# Substitutions in a minibinder against an Imm1 family immunity protein

The target was an Imm1 family immunity protein from Streptomycetaceae.

Target sequence: MKSTMPPEKWHESNERQEDYAMAVILKVFGDPSVYLGSGGELERYLDDIFAKENQSGYVNLYFQLLWGEDIMIDNALAVGVDYDSGYGATLWWCDMGIAEEVFSSIGPDVADFVWVSWNPNPPEADPEIVADSGCPTFFNRVSAIPLGQVRSVVEEYFRVGTGFRPDGTEWAKGHFTGELYEEEG

Starting binder sequence: GHFIIDRKAGRLVFIFRFFVIENPGNDPLVEKKMEEILAIAKKEVSEEDYPEVRRQVQEMLDRIR

Predicted starting complex, target first:
Amino acid sequence: MKSTMPPEKWHESNERQEDYAMAVILKVFGDPSVYLGSGGELERYLDDIFAKENQSGYVNLYFQLLWGEDIMIDNALAVGVDYDSGYGATLWWCDMGIAEEVFSSIGPDVADFVWVSWNPNPPEADPEIVADSGCPTFFNRVSAIPLGQVRSVVEEYFRVGTGFRPDGTEWAKGHFTGELYEEEG
Amino acid sequence: GHFIIDRKAGRLVFIFRFFVIENPGNDPLVEKKMEEILAIAKKEVSEEDYPEVRRQVQEMLDRIR
Repeated sequence: MKSTMPPEKWHESNERQEDYAMAVILKVFGDPSVYLGSGGELERYLDDIFAKENQSGYVNLYFQLLWGEDIMIDNALAVGVDYDSGYGATLWWCDMGIAEEVFSSIGPDVADFVWVSWNPNPPEADPEIVADSGCPTFFNRVSAIPLGQVRSVVEEYFRVGTGFRPDGTEWAKGHFTGELYEEEG
Repeated sequence: GHFIIDRKAGRLVFIFRFFVIENPGNDPLVEKKMEEILAIAKKEVSEEDYPEVRRQVQEMLDRIR
């Protein structure tokens, strides 16, 4: 199984160092999907998303990192943005079968689960952040983080470029629906 | 008890979600993809998780109408 760790692994042909440095591209799913190839492009895109004066309601965004033109679903970062409350939330996972070297660096305790943002000081009123606009689910109140932090998580995801779970927020185990795991005692 | 999400189930749901996002308004194509995803899920996802995969995939299809 292949590895997607950027420094050495996106140089898949180490034995042939003529390969271009593989550009990390951030795909934003949509109709059409948007492909962001630089920090400047991402900054401009996120400026539009987080522009305060013209925003109400909510938006859900789905991100995937691409290495060159090979498109593989080996990780994803999903975010919910609730303009009315000023909070959002994030969801992350990776495909263990594609990220063998990623798996070894983060371990099965992380790679085997879906992860959602976790705020040690959540808003008292549940902002009801939509987690999946195609299936009406909501993040738990304790997953709500300020929009600036959501932006920072997305920026880190692109900047680091490996697909690892971003460090810009705390995380808890969750479901693909955005809800937290409940322990069964 | 701590529940562990079946990654095969979660991945299939996300694959379908991305497909729906990229193909708004193309119900016949999305329905065909749903049938493909559910066929894979029936073979590869546990009996315990399959009903939830089916529910989420169907809900996504129903909401794009």

All structures and outcomes here were computed rather than measured, so every effect on binding is a prediction.

## Trial 1: F18L

The binder bearing F18L was predicted to form a far tighter complex than the starting design. In the binder's first helix, Phe18 had rested against target Phe29, Tyr62 and Ala76. Leu18 kept the aromatic partners and exchanged Ala76 for Ile73, while binder Phe14 reached target Ala76 and binder Ile15 reached target Ile73. The smaller hydrophobic side chain may have let its neighbors settle closer to the target. This variant became the incumbent, the design on which further substitutions were made.

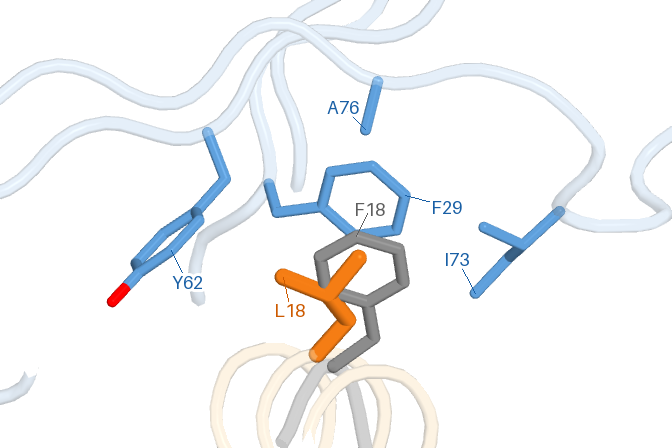
F18L, with the old side chain in gray, the new one in orange, and target Phe29, Tyr62, Ile73 and Ala76 in blue. In every panel, a dashed line is a polar contact in that particular model; only those that persist from model to model count as bonds in the text.

## Trial 2: G10K

G10K gave a binder modeled as far looser than the incumbent and was dropped. Gly10, in the first helix, had only grazed target Phe176, and lysine made similarly faint contact with target His175 and Phe176. A long, charged side chain with no acidic partner was probably costly to accommodate, although these sparse contacts did not explain the size of the loss.

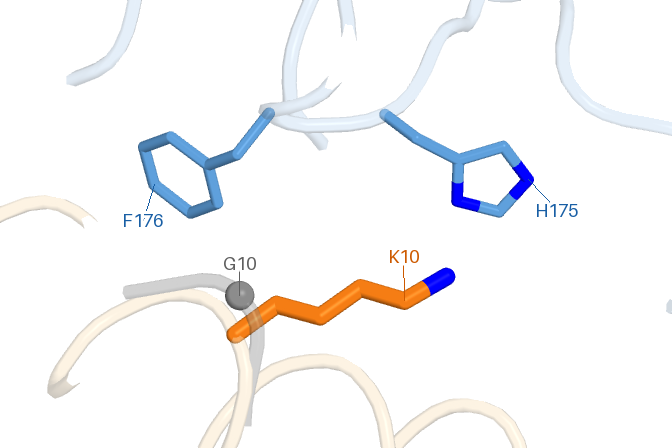
G10K beside target His175 and Phe176.

## Trial 3: G10F

The prediction for G10F was reduced affinity, so the incumbent stayed. Unlike glycine, the new ring lay against target Phe176 and Thr177. It fared less poorly than lysine, perhaps because it better suited an aromatic neighbor, but added contact did not make a better design.

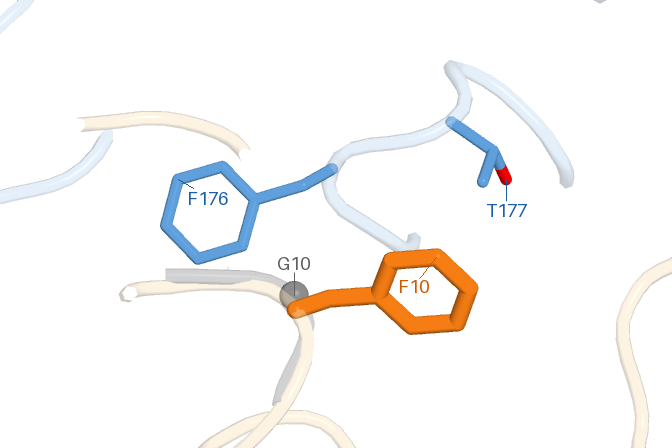
G10F beside target Phe176 and Thr177.

## Trial 4: H2F and L18F

With H2F and L18F, binding was expected to fall sharply, and neither was kept. Binder His2, in a loop, had brushed target Glu184, while Leu18 had met target Phe29, Tyr62 and Ile73. The variant could not be placed reliably on the target. Undoing the first trial's substitution plausibly contributed, but the share due to H2F was unknown.

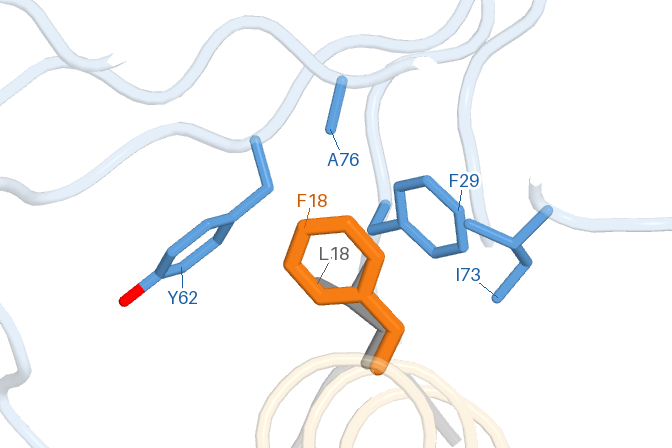
L18F among target Phe29, Tyr62, Ile73 and Ala76.

## Trial 5: G10D and E22D

Applied together, G10D and E22D were predicted to be detrimental to binding and were discarded. Binder Asp10 gained a hydrogen bond to the backbone of target Phe176. Further along the helix, Asp22 preserved glutamate's salt bridge to target Lys27, hydrogen bond to Ser33 and contact with Phe29, but sat near the like charge of target Asp70.

The binder also shifted, and its Arg7 lost a hydrogen bond to the backbone of target Ala111 and its packing against Asp112. Those losses may have outweighed the new bond.

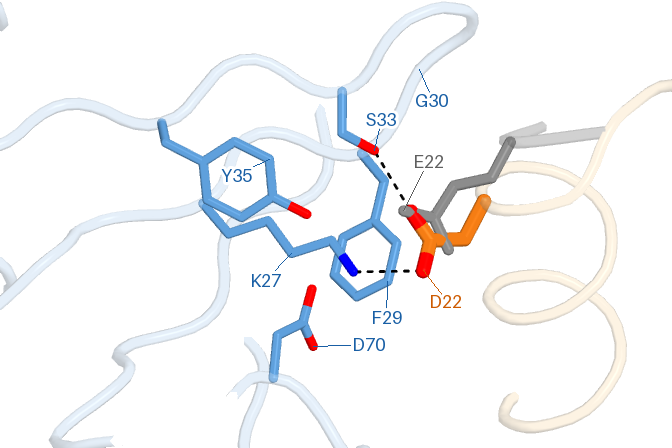
E22D with target Lys27, Phe29, Ser33 and Asp70.

## Trial 6: E22K and R63K

In the variant with E22K and R63K, predicted recognition of the target was much poorer than in the incumbent, which remained. No dependable binding arrangement emerged. Binder Glu22 had paired with target Lys27, so reversing its charge probably turned attraction into repulsion. Replacing Arg63, in the third helix, may also have cost hydrogen bonds to the backbone of target Ser133 and Gly134.

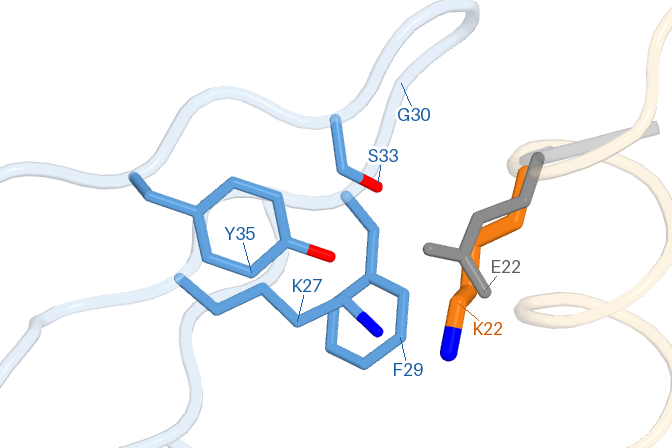
E22K laid onto the earlier design's pose, near target Lys27, Phe29 and Ser33.

## Trial 7: I4Y and L18F

The complex carrying I4Y and L18F was computed to be far looser, and the pair was set aside. Binder loop residue Ile4 had leaned on target His175, and Leu18 on target Phe29, Tyr62 and Ile73. The new contacts were uncertain. Restoring Phe18 again accompanied a large loss, consistent with a preference for leucine, though I4Y was not tested alone.

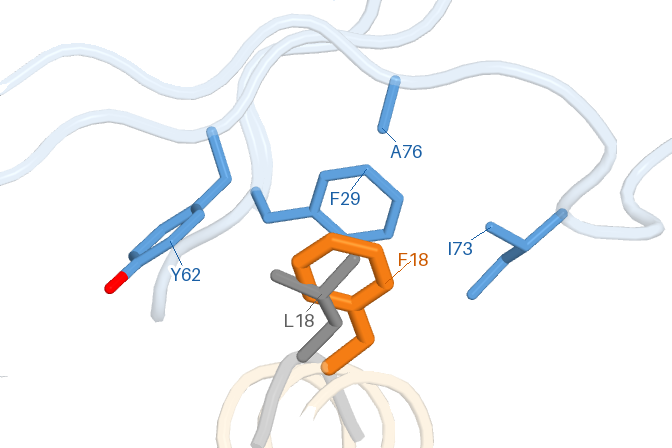
L18F with target Phe29, Tyr62, Ile73 and Ala76.

## Trial 8: I5K and F14S

I5K with F14S yielded a binder predicted to hold much more weakly, leaving the incumbent in place. Binder Ile5, in a loop, had scarcely reached target His175, whereas Phe14, in the first helix, had nestled among target Tyr62, Ala76, Ala78 and Phe176. A small, polar serine would probably leave that hydrophobic patch unfilled, but the model offered no trustworthy placement to confirm this.

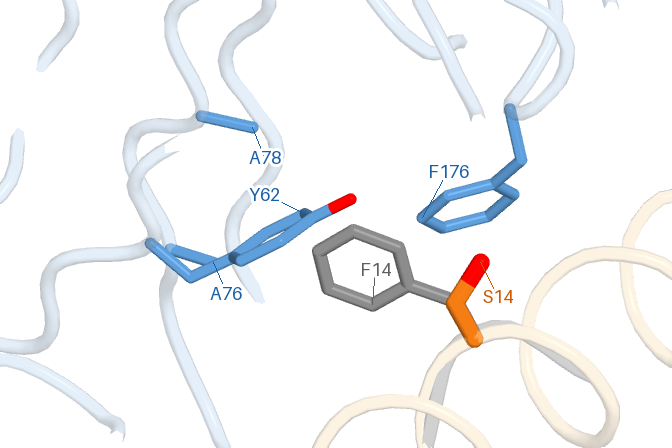
F14S laid onto the earlier design's pose, among target Tyr62, Ala76, Ala78 and Phe176.

## Trial 9: L18R and E22W

L18R and E22W were modeled as strongly affinity-reducing and were not retained. The binder's position was unresolved. Judging from the old contacts, Arg18 would have brought a charge against target Phe29, Tyr62 and Ile73, while Trp22 could not have kept the salt bridge to target Lys27. Either mismatch could have mattered.

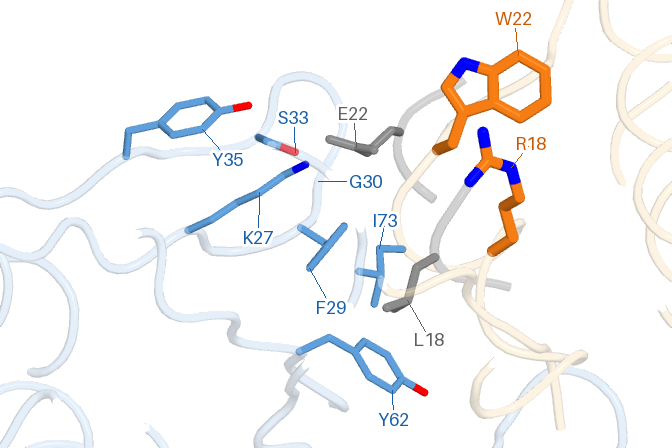
L18R and E22W laid onto the earlier design's pose, near target Lys27, Phe29, Tyr62 and Ile73.

## Trial 10: I15G and L18Y

Once I15G and L18Y were introduced, expected binding dropped steeply, and the incumbent stood. Binder Ile15 and Leu18 had both touched target Ile73, but the variant had no well-defined fit. Glycine removes side-chain packing and tends to destabilize a helix, while tyrosine may have been too bulky at a position where leucine had outperformed phenylalanine.

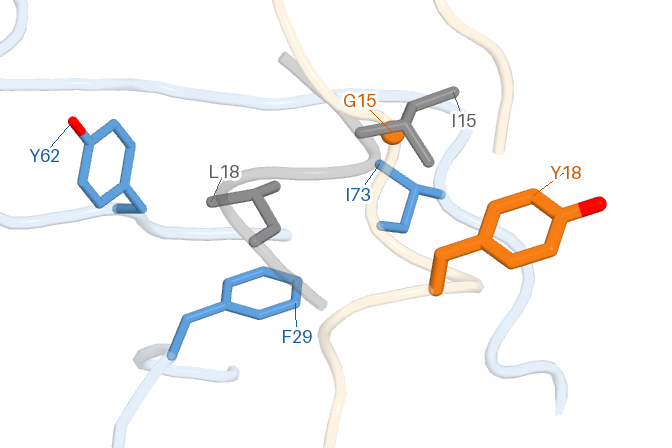
I15G and L18Y laid onto the earlier design's pose, beside target Phe29, Tyr62 and Ile73.

## Trial 11: F14I and R63S

In this binder, F14I and R63S were predicted to be very harmful to binding, and both were dropped. Ile14 kept target Phe176 and gained Trp93 but lost Tyr62, Ala76 and Ala78. Ser63 lost arginine's hydrogen bonds to the target backbone and merely skimmed Gly134.

Binder Arg11 also parted from target Trp93, and binder Ile15 and Leu18 from target Ile73. This suggested that position 14 needed a ring's reach as well as hydrophobicity, although R63S may have shared the blame.

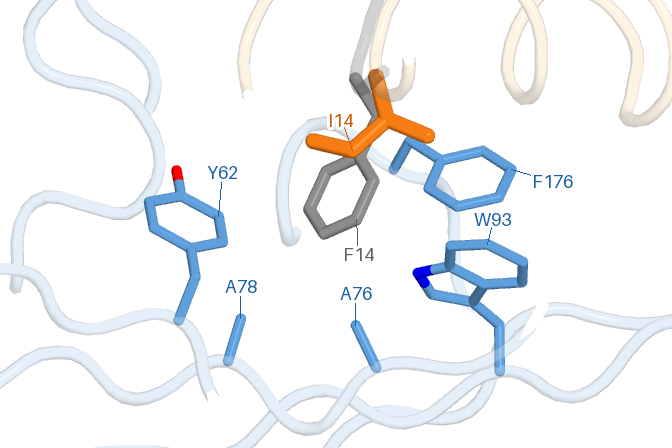
F14I among target Tyr62, Ala76, Ala78, Trp93 and Phe176.

## Trial 12: F14S and R17T

With F14S and R17T, modeled recognition was far poorer, so the incumbent was unchanged. No reliable complex emerged. Besides removing the Phe14 ring, the pair replaced first-helix Arg17, which had formed a salt bridge with target Asp132, with a short, neutral residue. Hydrophobic packing and charge pairing were probably lost together.

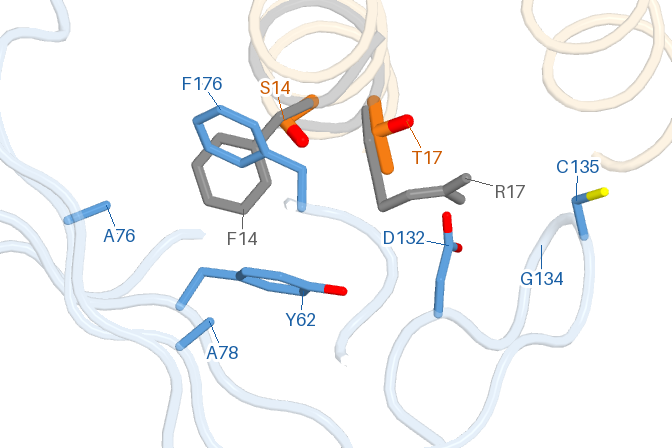
F14S and R17T laid onto the earlier design's pose, near target Tyr62, Ala76, Asp132 and Phe176.

## Trial 13: F14I and L18P

The binder bearing F14I and L18P was predicted to form a much looser complex and was discarded. Both original residues had contacted target Tyr62, and their replacements could not be located with confidence. Proline lacks the backbone hydrogen that a helix uses for bonding, so it may have distorted the first helix while isoleucine covered less of the target.

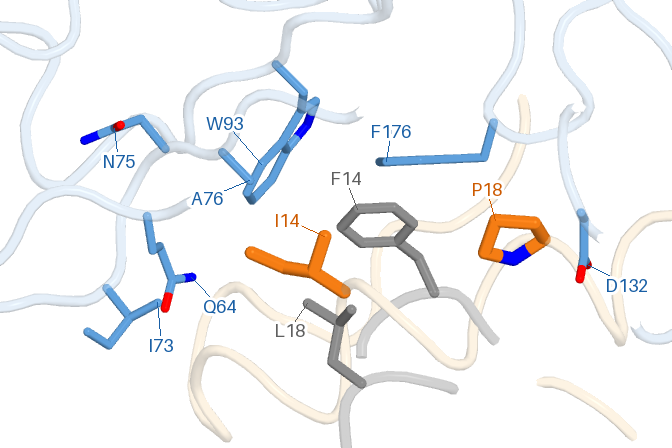
F14I and L18P with target Ile73, Ala76, Trp93 and Phe176.

## Trial 14: R7Y and R11A

R7Y with R11A produced a binder predicted to be tighter than the incumbent. Arg7, early in the first helix, had hydrogen-bonded to the backbone of target Ala111 and Asp112. Tyr7 bonded to target Trp93 and the backbone of Cys94 and Ala111, and it nestled against Trp93, Asp112, Phe113, Val114 and Phe176. Binder Ala11 retained arginine's contacts with target Trp93 and Phe176, and binder Phe14 and Ile15 now reached Trp93 too.

Tyrosine seemed to suit a site offering both aromatic surface and hydrogen-bond partners, and alanine may have made room. Neither was tested alone, and both passed into the new incumbent.

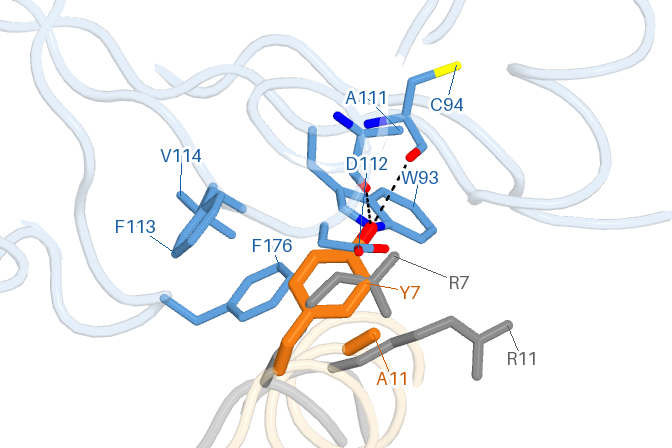
R7Y and R11A with target Trp93, Cys94, Ala111, Asp112, Phe113 and Phe176.

## Trial 15: H2D and E22H

The prediction for H2D and E22H was a large reduction in affinity, and neither was carried forward. Binder His2 had made no consistent target contact, while Glu22 had engaged target Lys27, Phe29 and Ser33 despite lying near Asp70. Loss of the salt bridge was a plausible cause, but the variant's placement was uncertain and an effect of H2D could not be excluded.

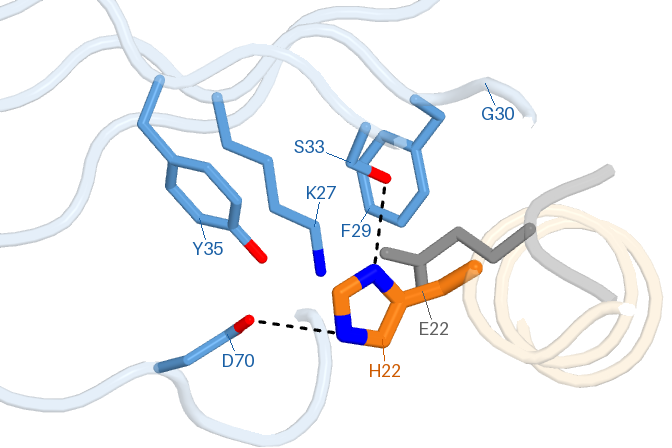
E22H near target Lys27, Phe29, Ser33 and Asp70.

## Trial 16: G10W and E22Q

With G10W and E22Q, binding was expected to decrease greatly, and the incumbent stayed. The model gave no clear binding geometry. Gln22 kept roughly glutamate's shape without the charge that had paired with target Lys27. Trp10 added bulk near target Phe176, where other replacements for glycine had fared poorly, so both were plausible liabilities.

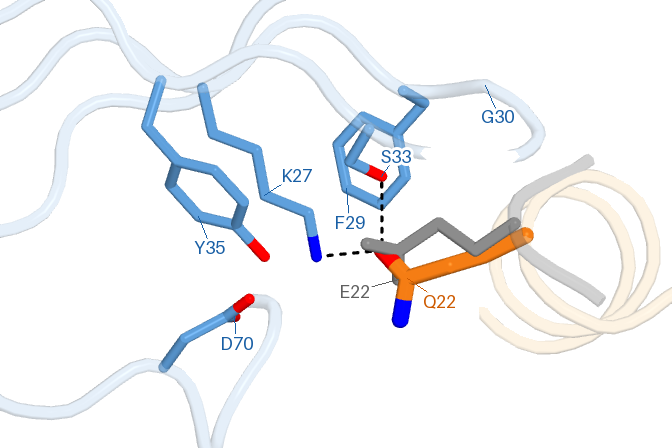
E22Q near target Lys27, Phe29, Ser33 and Asp70.

## Trial 17: R17K and G25H

Together, R17K and G25H were predicted to be beneficial for binding. Binder Lys17 preserved arginine's salt bridge to target Asp132 and added contact with Tyr62. In the loop after the first helix, Gly25 had lacked a steady partner, whereas His25 hydrogen-bonded to target Asp31. Either addition could have supplied the gain, and the double variant became the incumbent.

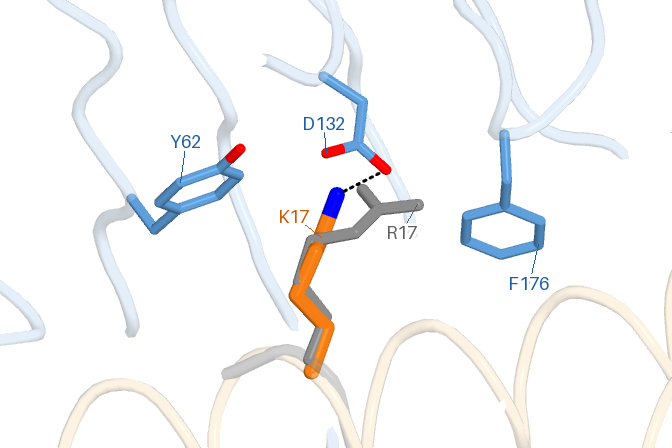
R17K with target Tyr62, Asp132 and Phe176.

## Trial 18: K17Y and E22L

In the variant with K17Y and E22L, computed recognition was far poorer than in the incumbent, which was retained. No convincing bound arrangement was found. Binder Lys17 and Glu22 had formed salt bridges with target Asp132 and Lys27, respectively, and the uncharged replacements presumably could not make up for them through packing.

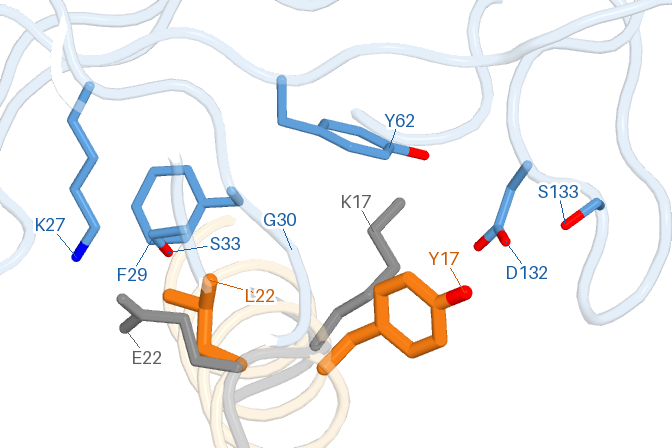
K17Y and E22L laid onto the earlier design's pose, near target Lys27, Phe29, Tyr62 and Asp132.

## The design with R7Y, R11A, R17K, F18L and G25H

The best design overall came from trial 17. It was predicted to bind far better than the start, and its interface was modeled with confidence.

Final binder sequence: GHFIIDYKAGALVFIFKLFVIENPHNDPLVEKKMEEILAIAKKEVSEEDYPEVRRQVQEMLDRIR

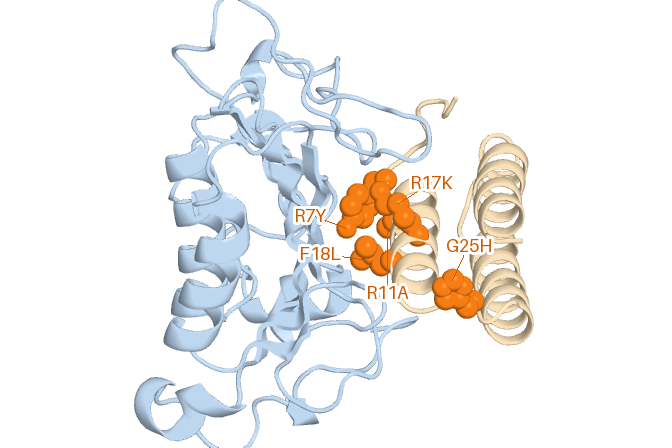
The whole final complex, with the target in pale blue, the binder in pale orange and the side chains that differ from the start as orange spheres.

## What this target wants from a binder

The predictions favored a first helix with a closely fitted hydrophobic face. Binder Phe14 spanned target Tyr62, Ala76, Trp93 and Phe176, while binder Ile15, Leu18 and Ile21 extended the packing toward target Ile73 and Phe29. Leucine over phenylalanine at position 18 was the only gain traced to a single substitution. Near target Trp93, the favored combination was a hydrogen-bonding tyrosine at position 7 with a small alanine at 11.

Around that face, the models favored a positive side chain at 17 for target Asp132, glutamate at 22 for target Lys27 and Ser33, and, together with Lys17, histidine at 25 for target Asp31. Binder Ile4, Pro24 and Arg63 supplied further contacts whose separate value was untested.

The predictions argued against replacing Gly10. Mostly through paired substitutions, they also disfavored removing the ring at 14, placing glycine at 15, putting an aromatic, arginine or proline at 18, neutralizing position 17, and shortening, neutralizing or reversing the charged side chain at 22.